The target is the carrier domain of the hybrid PKS-NRPS synthetase tasS from Hapsidospora irregularis.

Target sequence: EAIKVVFDTFVDRLKRILLMSATEVIDPMVSLVELGADSIMAVDVRGWFLKELDVDVPVLKILGPGETIALLVEEAVDKL

Starting nanobody, numbered sequentially along the chain: EVQLVESGGGLVQAGGSLRLSCVASGIAFGRYINAWYRQPPGNERDWVATILKSGTLYADSVKGRFTVSRDNAKNTLYLQMNSLEPEDTATYYCWDSRHKIWGQGTLVTVSS

The predicted pose of the binder on its target:
């Protein structure tokens, strides 16, 4: 289903952006800020959503309080 | 008073099944994201499964064996655990992301 595919591919991208190993498990209930993402990394994430999914998820949303990885994936899928 | 109460844990043979429940009081699950975690003996708490409005997510170690569901009318979150392995032995906790609260946990022991 779309949500699992988007989650898996987004997690793979996040690991590259945050310099995490491919075998690390990312908890979808944490935010990108909690994982250590900054505004530069958020621009990269926005660009990824635009390029791969043709969906605009603004930087302010990506870094928003309470915006977990799970919520961002759900919002991206809803815009497909 | 705001509470999450897990139940349904116990001792089960490898290959067996259990269904865990998490009943919320003082809050409503509803549209919010909820999750199950587990803490194996002597280890840190690990993410297991998440339920969203439009779908579910699972850790690779439980994918295909565990199913998370929610009954909003009963204000209850469920975890159906099939094909249990000794490595699934842990205290299982439910988590409500909106109110940032944990339950007390329910112990699952899987014997070989």
């Amino acid at each position: 289903e779309a949500i699992k595919v988007v989650f898996d591919t987004f997690v793979d991208r996040l690991k590259r952006i945050l310099l995490m190993s491919a075998t690390e498990v990312i908890d979808p209930m944490v935010s990108l800020v909690e994982l250590g993402a900054d505004s530069i990394m958020a621009v990269d994430v926005r660009g990824w959503f635009l390029k791969e999914l043709d969906v605009d998820v603004p930087v302010l949303k990506i870094l928003g309080p309470g915006e977990t990885i799970a919520l961002l994936v759900e919002e991206a899928v809803d815009k497909l | 008073e705001v509470q999450l109460v897990e139940s349904g844990g116990g001792l089960v043979q490898a290959g067996g099944s259990l269904r865990l429940s998490c009943v919320a009081s003082g809050i409503a699950f509803g549209r919010y994201i909820n999750a199950w975690y587990r803490q194996p003996p002597g280890n840190e708490r690990d993410w297991v499964a998440t339920i969203l409005k439009s779908g579910t997510l699972y850790a690779d170690s439980v994918k295909g064996r565990f199913t998370v569901s929610r009954d909003n009318a009963k204000n209850t979150l469920y975890l159906q655990m099939n094909s249990l392995e000794p490595e699934d032995t842990a205290t299982y906790y439910c988590w409500d992301s909106r109110h940032k609260i944990w339950g007390q946990g329910t112990l699952v022991t899987v014997s070989s």

Every structure and binding outcome described here comes from computation rather than experiment.

## Trial 1: L57I

With L57I, the binder is predicted to outperform the starting design. Position 57, in CDR2, lies against the target's Phe7 and Pro28 as either leucine or isoleucine. The contacts don't explain the gain, though the branched shape may sit a little better on this hydrophobic patch. The variant becomes the template, the best design so far and the base for the next swap.

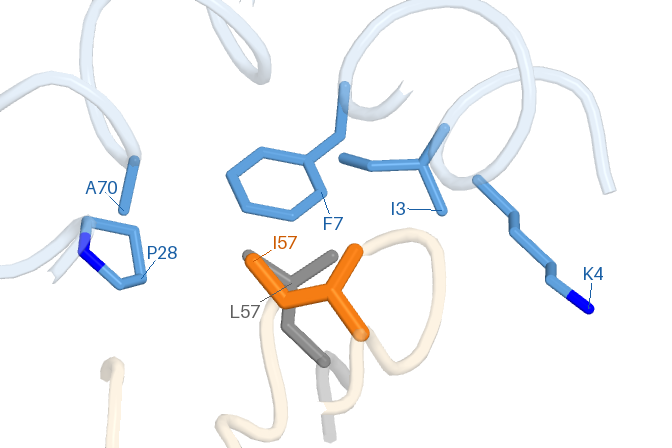
L57I near Ile3, Phe7 and Pro28, with the old side chain gray, the new one orange and target residues blue. Here and below, any dashes link polar atoms that lie close in one sampled model; the description keeps to bonds found in a majority of the models.

## Trial 2: G55V and I57L

Relative to the template, G55V with I57L makes the predicted interaction much weaker. The binder can no longer be placed reliably. Leucine at 57 was tolerated in the starting design, so suspicion falls on the valine. Gly55, in CDR2, only grazes the target's Ile3, and a side chain there may crowd the interface or strain the loop.

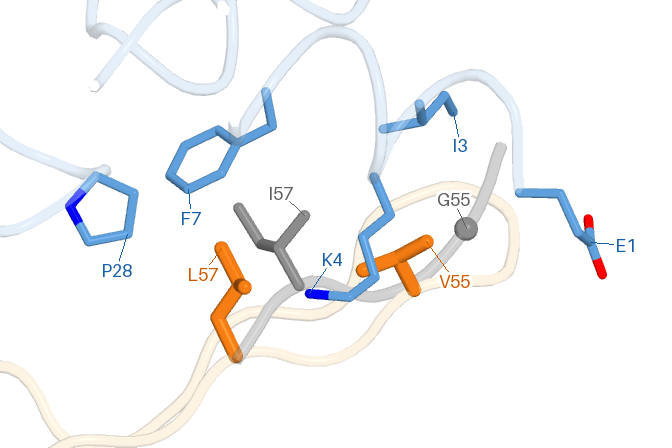
G55V and I57L beside the target's Ile3, Lys4, Phe7 and Pro28.

## Trial 3: L52R, K53Y and I57L

Together, L52R, K53Y and I57L likely make a far looser binder. No dependable pose emerges. In the template's CDR2, Leu52 nestles against the target's Ile3, Ala70 and Glu74, while Lys53 forms a salt bridge with target Asp78. Arginine brings charge to a largely greasy spot and tyrosine cannot keep the salt bridge, so either could be responsible.

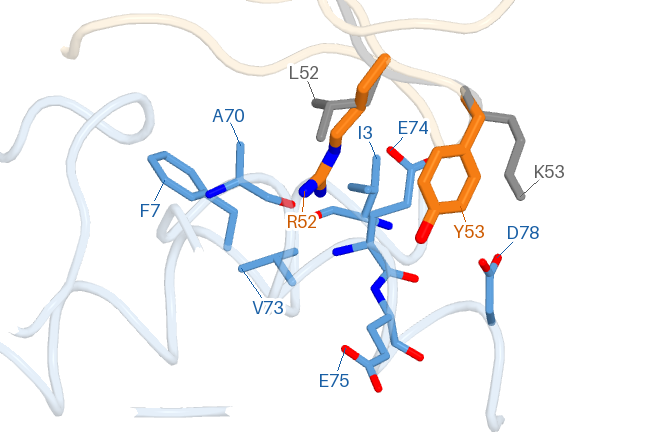
L52R and K53Y laid onto the earlier pose, near the target's Ile3, Ala70, Glu74 and Asp78.

## Trial 4: I33A, K53R and I57L

When I33A, K53R and I57L are introduced, predicted binding improves. Arg53 keeps the backbone hydrogen bond to the target's Glu74 and now forms salt bridges with both Glu74 and Asp78, as suits a broad guanidinium group facing an acidic helix.

In CDR1, Ala33 still touches target Met29 but gives up Leu71. Leu57 adds target Ile3 to its neighbors, while framework Trp47 loses target Phe7. The arginine is an appealing explanation, but no swap is isolated, and all three pass into the template.

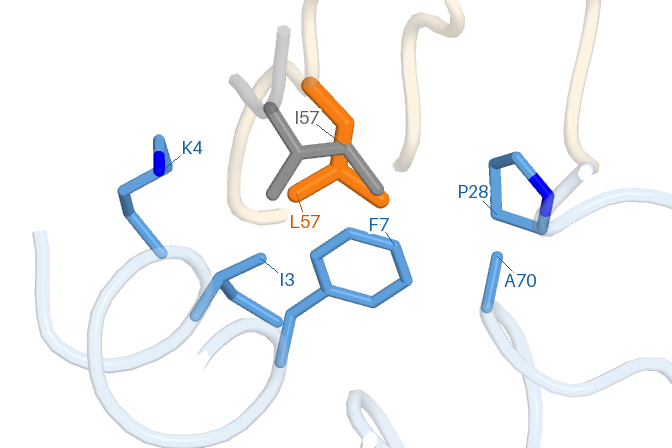
I57L among the target's Ile3, Phe7, Pro28 and Ala70.

## Trial 5: G55L

Tested alone, G55L is predicted to underperform the template badly. The leucine reaches the target's Lys4 and Phe7, but the whole binder shifts. Its Ala35 and Thr50 come off target Met29, and Arg53 loses its backbone hydrogen bond to target Glu74. New contacts, including a bond from the binder's Ala33 backbone to that glutamate, apparently don't compensate. The original seating seems to leave little room at 55.

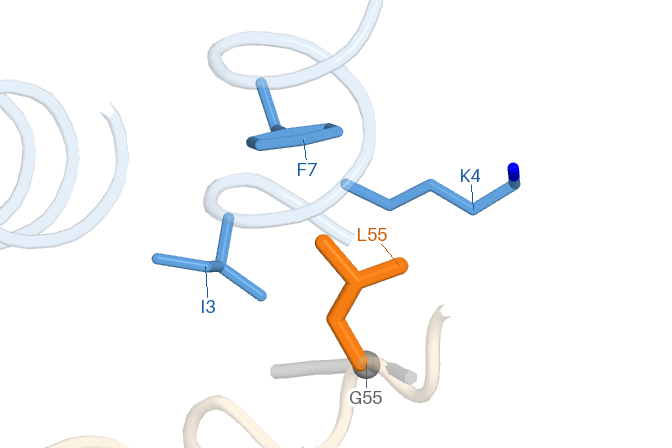
G55L near the target's Ile3, Lys4 and Phe7, with the old binder laid onto the new pose.

## Trial 6: A33I, T50W and S97M

Compared with the template, A33I, T50W and S97M greatly weaken the modelled interaction. The binding arrangement becomes uncertain. All three positions face the target's Met29, with Ala33 and CDR2's Thr50 resting on it and CDR3's Ser97 just within reach. Enlarging them together probably overfills the space around the methionine. Ile33 was accommodated earlier, so the bulky tryptophan is the likelier culprit, though unproven.

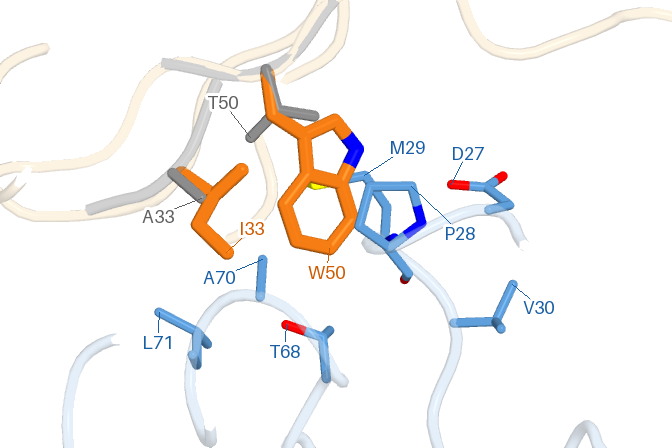
T50W and A33I laid onto the earlier pose, around the target's Pro28, Met29 and Leu71.

## Trial 7: S97H

S97H likely makes the binder tighter than the template. Where serine hardly reached the target's Met29, histidine lies against both Met29 and Thr68. A flat, partly polar ring suits a spot shared by a hydrophobic side chain and a hydroxyl-bearing one, and it seems to outweigh the loss of Met29 contact from the binder's Ala33 and Ala35. His97 joins the template.

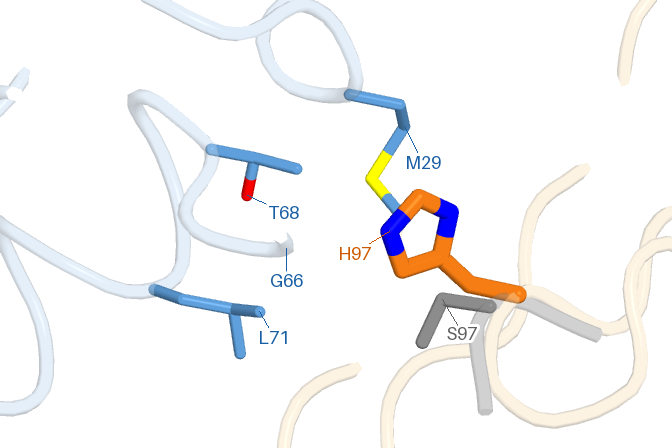
S97H beside the target's Met29, Gly66 and Thr68.

## Trial 8: L52S, S54W and L57W

When L52S, S54W and L57W go in, predicted binding declines sharply. There is no trustworthy pose to inspect, but each swap disturbs a CDR2 contact. Serine is too small and polar to replace Leu52, tryptophan at 54 removes the hydroxyl that hydrogen-bonds to the target's Glu74, and tryptophan at 57 may not fit among target Ile3, Phe7, Pro28 and Ala70. The blame can't be divided.

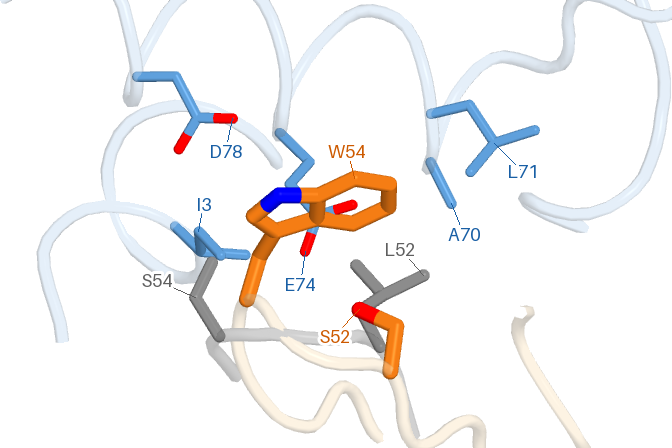
S54W and L52S laid onto the earlier pose, near the target's Ile3, Ala70 and Glu74.

## Trial 9: Y32T and L57F

Carrying Y32T and L57F, the binder is expected to underperform the template. In CDR1, threonine gives up Tyr32's contact with the target's Leu71. Phe57 keeps target Ile3 and Phe7 but loses Pro28 and Ala70, and the binder's Leu52 slips off Ile3, although His97 gains a hydrogen bond to the target's Gly66 backbone. A rigid ring may fit this patch less well than leucine, but it isn't tested alone.

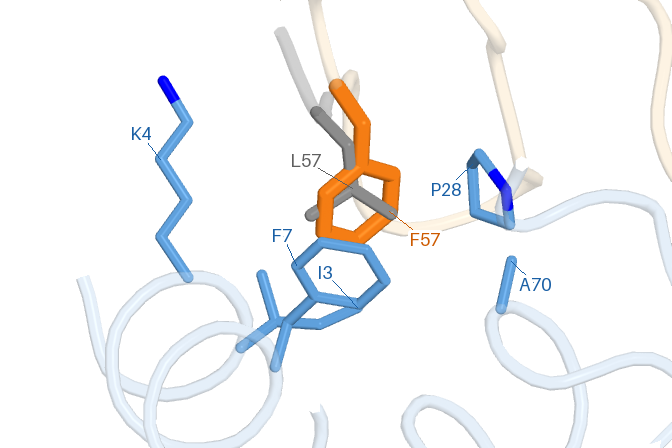
L57F near the target's Ile3, Phe7, Pro28 and Ala70.

## Trial 10: Y58V

Relative to the template, Y58V leaves the predicted interaction neither stronger nor weaker. Tyr58, in CDR2, only brushes the target's Lys4, and valine makes no consistent contact. There was apparently little to lose, and the template keeps its tyrosine.

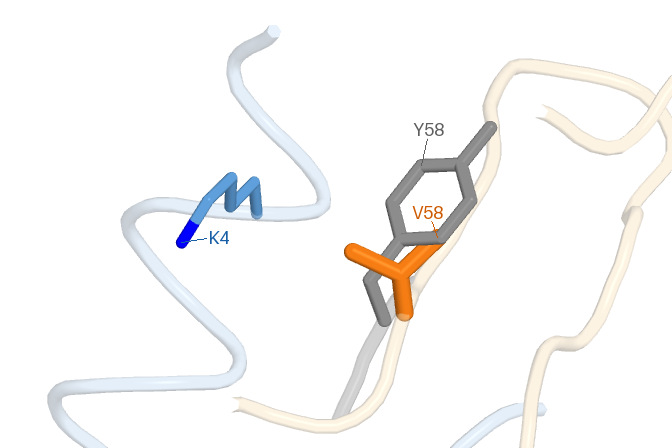
Y58V near the target's Lys4.

## Trial 11: F29L

F29L likely makes the binder neither tighter nor looser. This CDR1 position has no lasting contact with the target as either residue, so exchanging hydrophobic side chains understandably matters little. Phe29 stays.

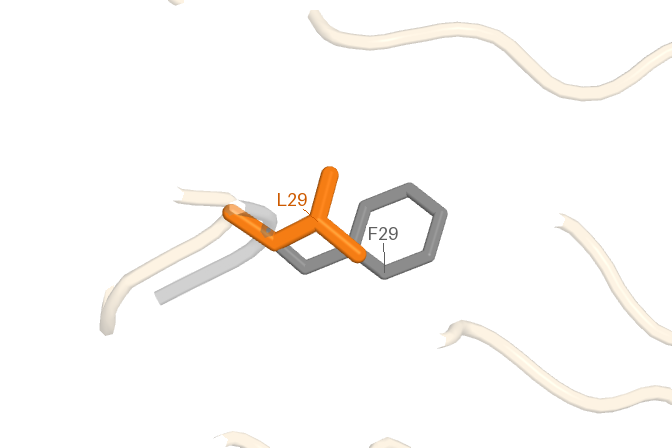
F29L, with no target residue close enough to be drawn.

## Trial 12: A35W

When A35W enters the template, modelled binding falls steeply. The binder has no well-defined position on the target. Its Ala35, at the end of CDR1, only just touches target Met29, but a light contact need not mean spare room. An indole here probably collides with the methionine's loop or with neighboring binder side chains.

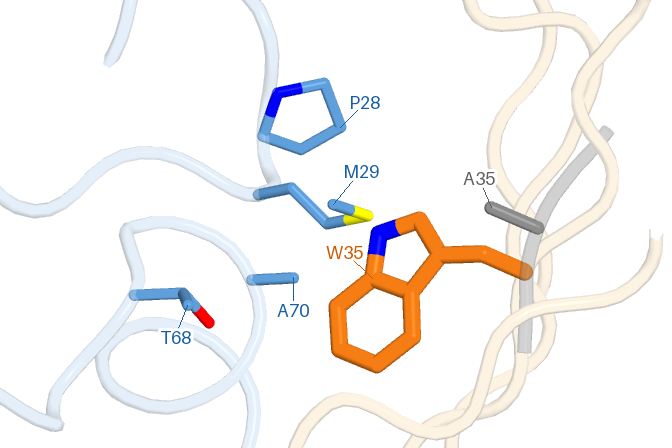
A35W near the target's Pro28, Met29, Thr68 and Ala70.

## Trial 13: T50V and G55T

With T50V and G55T, the binder is predicted to fall short of the template. Val50 rests on the target's Met29 as threonine did. Thr55 meets target Ile3 and hydrogen-bonds to Glu1, but the binder's Leu52 loses Ile3, and Ser54 loses its backbone and side-chain bonds to target Glu74. Though not isolated, the swap at 55 again appears to buy local contact at the expense of the rest of CDR2.

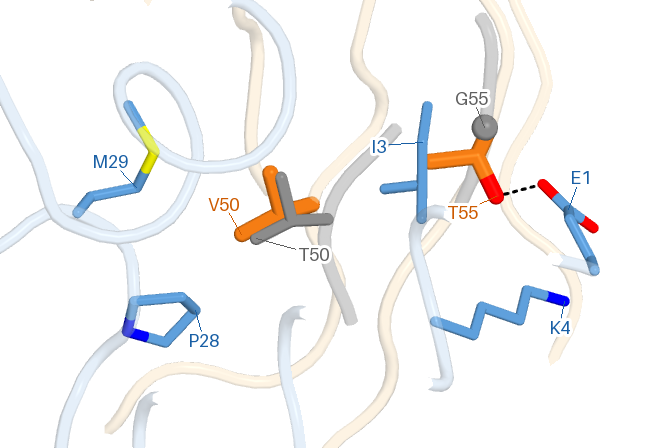
T50V and G55T with the target's Glu1, Ile3, Pro28 and Met29.

## Trial 14: L57G

Against the template, L57G makes the computed interaction far weaker. No convincing pose remains. Glycine removes the side chain that spans the target's Ile3, Phe7, Pro28 and Ala70, and may also loosen the binder's backbone. Since this swap stands alone, it is good evidence that position 57 is a hydrophobic anchor.

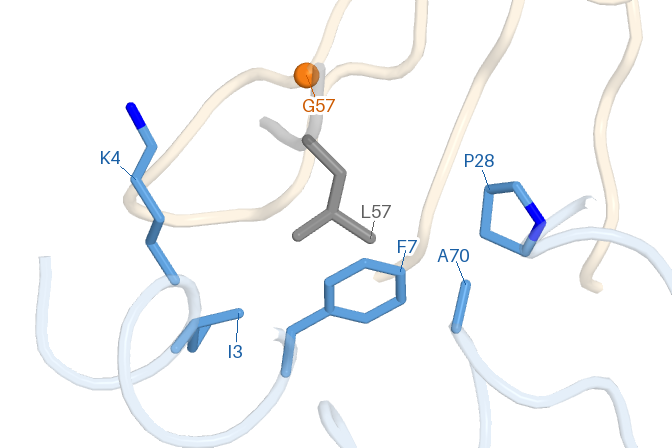
L57G beside the target's Ile3, Phe7, Pro28 and Ala70.

## Trial 15: W95Y

W95Y likely leaves the binder about as tight as the template. In CDR3, tyrosine settles against the target's Met29, which tryptophan scarcely touched. The binder's Ala35 also regains Met29, and His97 bonds to the target's Gly66 backbone. These added contacts bring no clear benefit, for reasons the structure doesn't reveal, and Trp95 is retained.

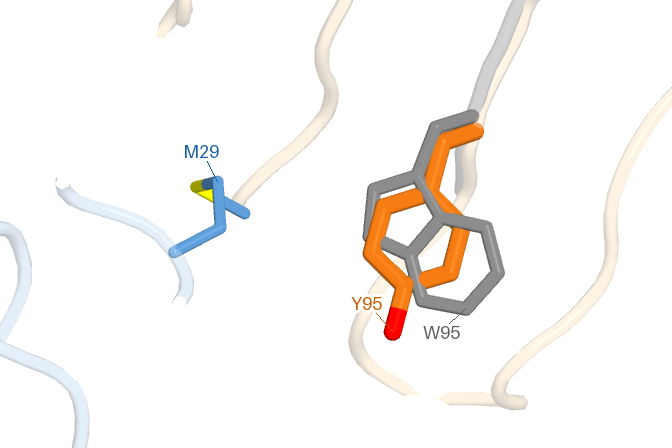
W95Y next to the target's Met29.

## Trial 16: Y32D and Y58W

When Y32D and Y58W are introduced, predicted binding improves. Trp58 lies against the target's Lys4, and a broad indole is a good partner for lysine's long, positively tipped chain. The binder's Leu57 now reaches Lys4 too, and Ser54 draws closer to target Glu74.

Asp32 gives up the contact with target Leu71 and finds no steady replacement, so that contact seems dispensable. The tryptophan is the more visible explanation, but the swaps aren't separated, and the template takes both.

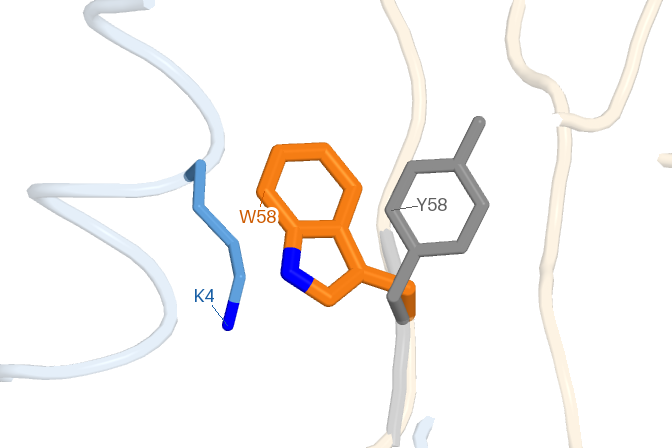
Y58W beside the target's Lys4.

## Trial 17: L52W and S54K

The binder with L52W and S54K is expected to do far worse than the template. Trp52 keeps the target's Ile3 and Ala70 but loses Glu74. Lys54 gains a salt bridge to target Asp78 while surrendering serine's hydrogen bonds to Glu74, and the binder's Arg53 loses its backbone bond to that glutamate. Binder Asp60 also comes near the like-charged target Asp8. The larger residues seem to pry CDR2 off Glu74, a cost the new salt bridge doesn't cover.

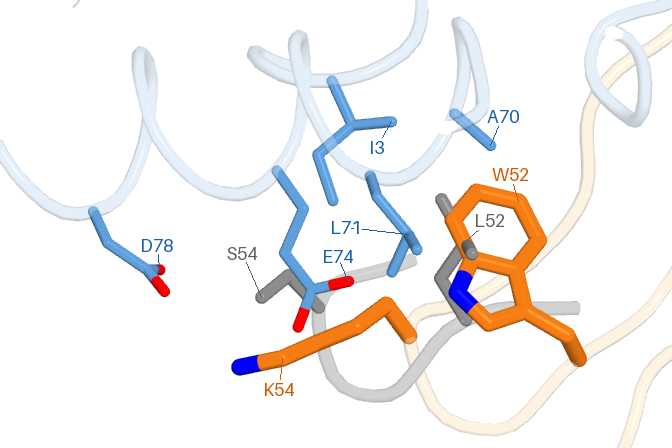
S54K and L52W near the target's Ile3, Ala70, Glu74 and Asp78.

## Trial 18: A33Y and G55E

Relative to the template, A33Y with G55E makes the predicted interaction much weaker. Tyr33 touches the target's Met29 and Leu71 and hydrogen-bonds to Glu74, while Glu55 leans on target Ile3. But the binder's Leu52 loses Ile3 and Ala70, and Arg53 loses its backbone bond to Glu74. Either swap could be displacing CDR2, though every replacement of Gly55 has accompanied a decline.

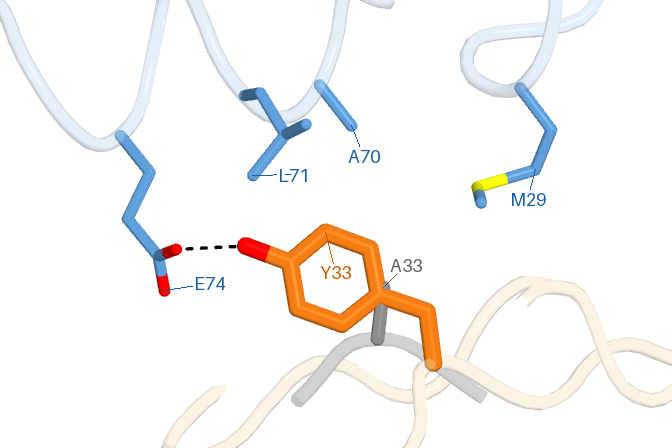
A33Y among the target's Met29, Ala70, Leu71 and Glu74.

## The best design and what the target wants

The best design is the template from trial 16, which differs from the start by Y32D, I33A, K53R, Y58W and S97H. It is predicted to bind far better than the starting nanobody, and its interface is modelled with confidence.

Final sequence: EVQLVESGGGLVQAGGSLRLSCVASGIAFGRDANAWYRQPPGNERDWVATILRSGTLWADSVKGRFTVSRDNAKNTLYLQMNSLEPEDTATYYCWDHRHKIWGQGTLVTVSS

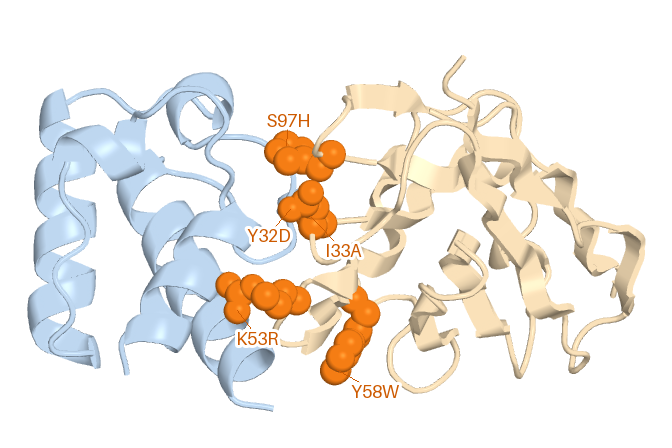
The final complex, with the target pale blue, the binder pale orange and side chains that differ from the start as orange spheres.

The predictions favor a binder anchored through CDR2, with medium aliphatic side chains on the target's hydrophobic patch. That means leucine at 52 against Ile3 and Ala70, and leucine or isoleucine at 57 against Phe7 and Pro28. On the target's acidic helix, they favor Arg53 pairing with Glu74 and Asp78, and a small hydrogen-bonding Ser54 beside Glu74. At the edge, Trp58 suits target Lys4, though it, like Arg53, was only tested alongside other swaps.

Around the target's Met29, the preference is for compact binder residues at 33, 35 and 50, with His97 reaching across to target Thr68. Framework Tyr37 hydrogen-bonds to target Asp27, and Trp47 covers target Phe7, Asp27 and Pro28, but neither was varied.

The modelling argues against adding a side chain at the binder's position 55, removing the one at 57, or putting bulk at 35. Less certainly, it disfavors large residues at 50, 52, 54 and 57. Above all, it discourages winning new contacts at the cost of CDR2's backbone hydrogen bonds to the target's Glu74.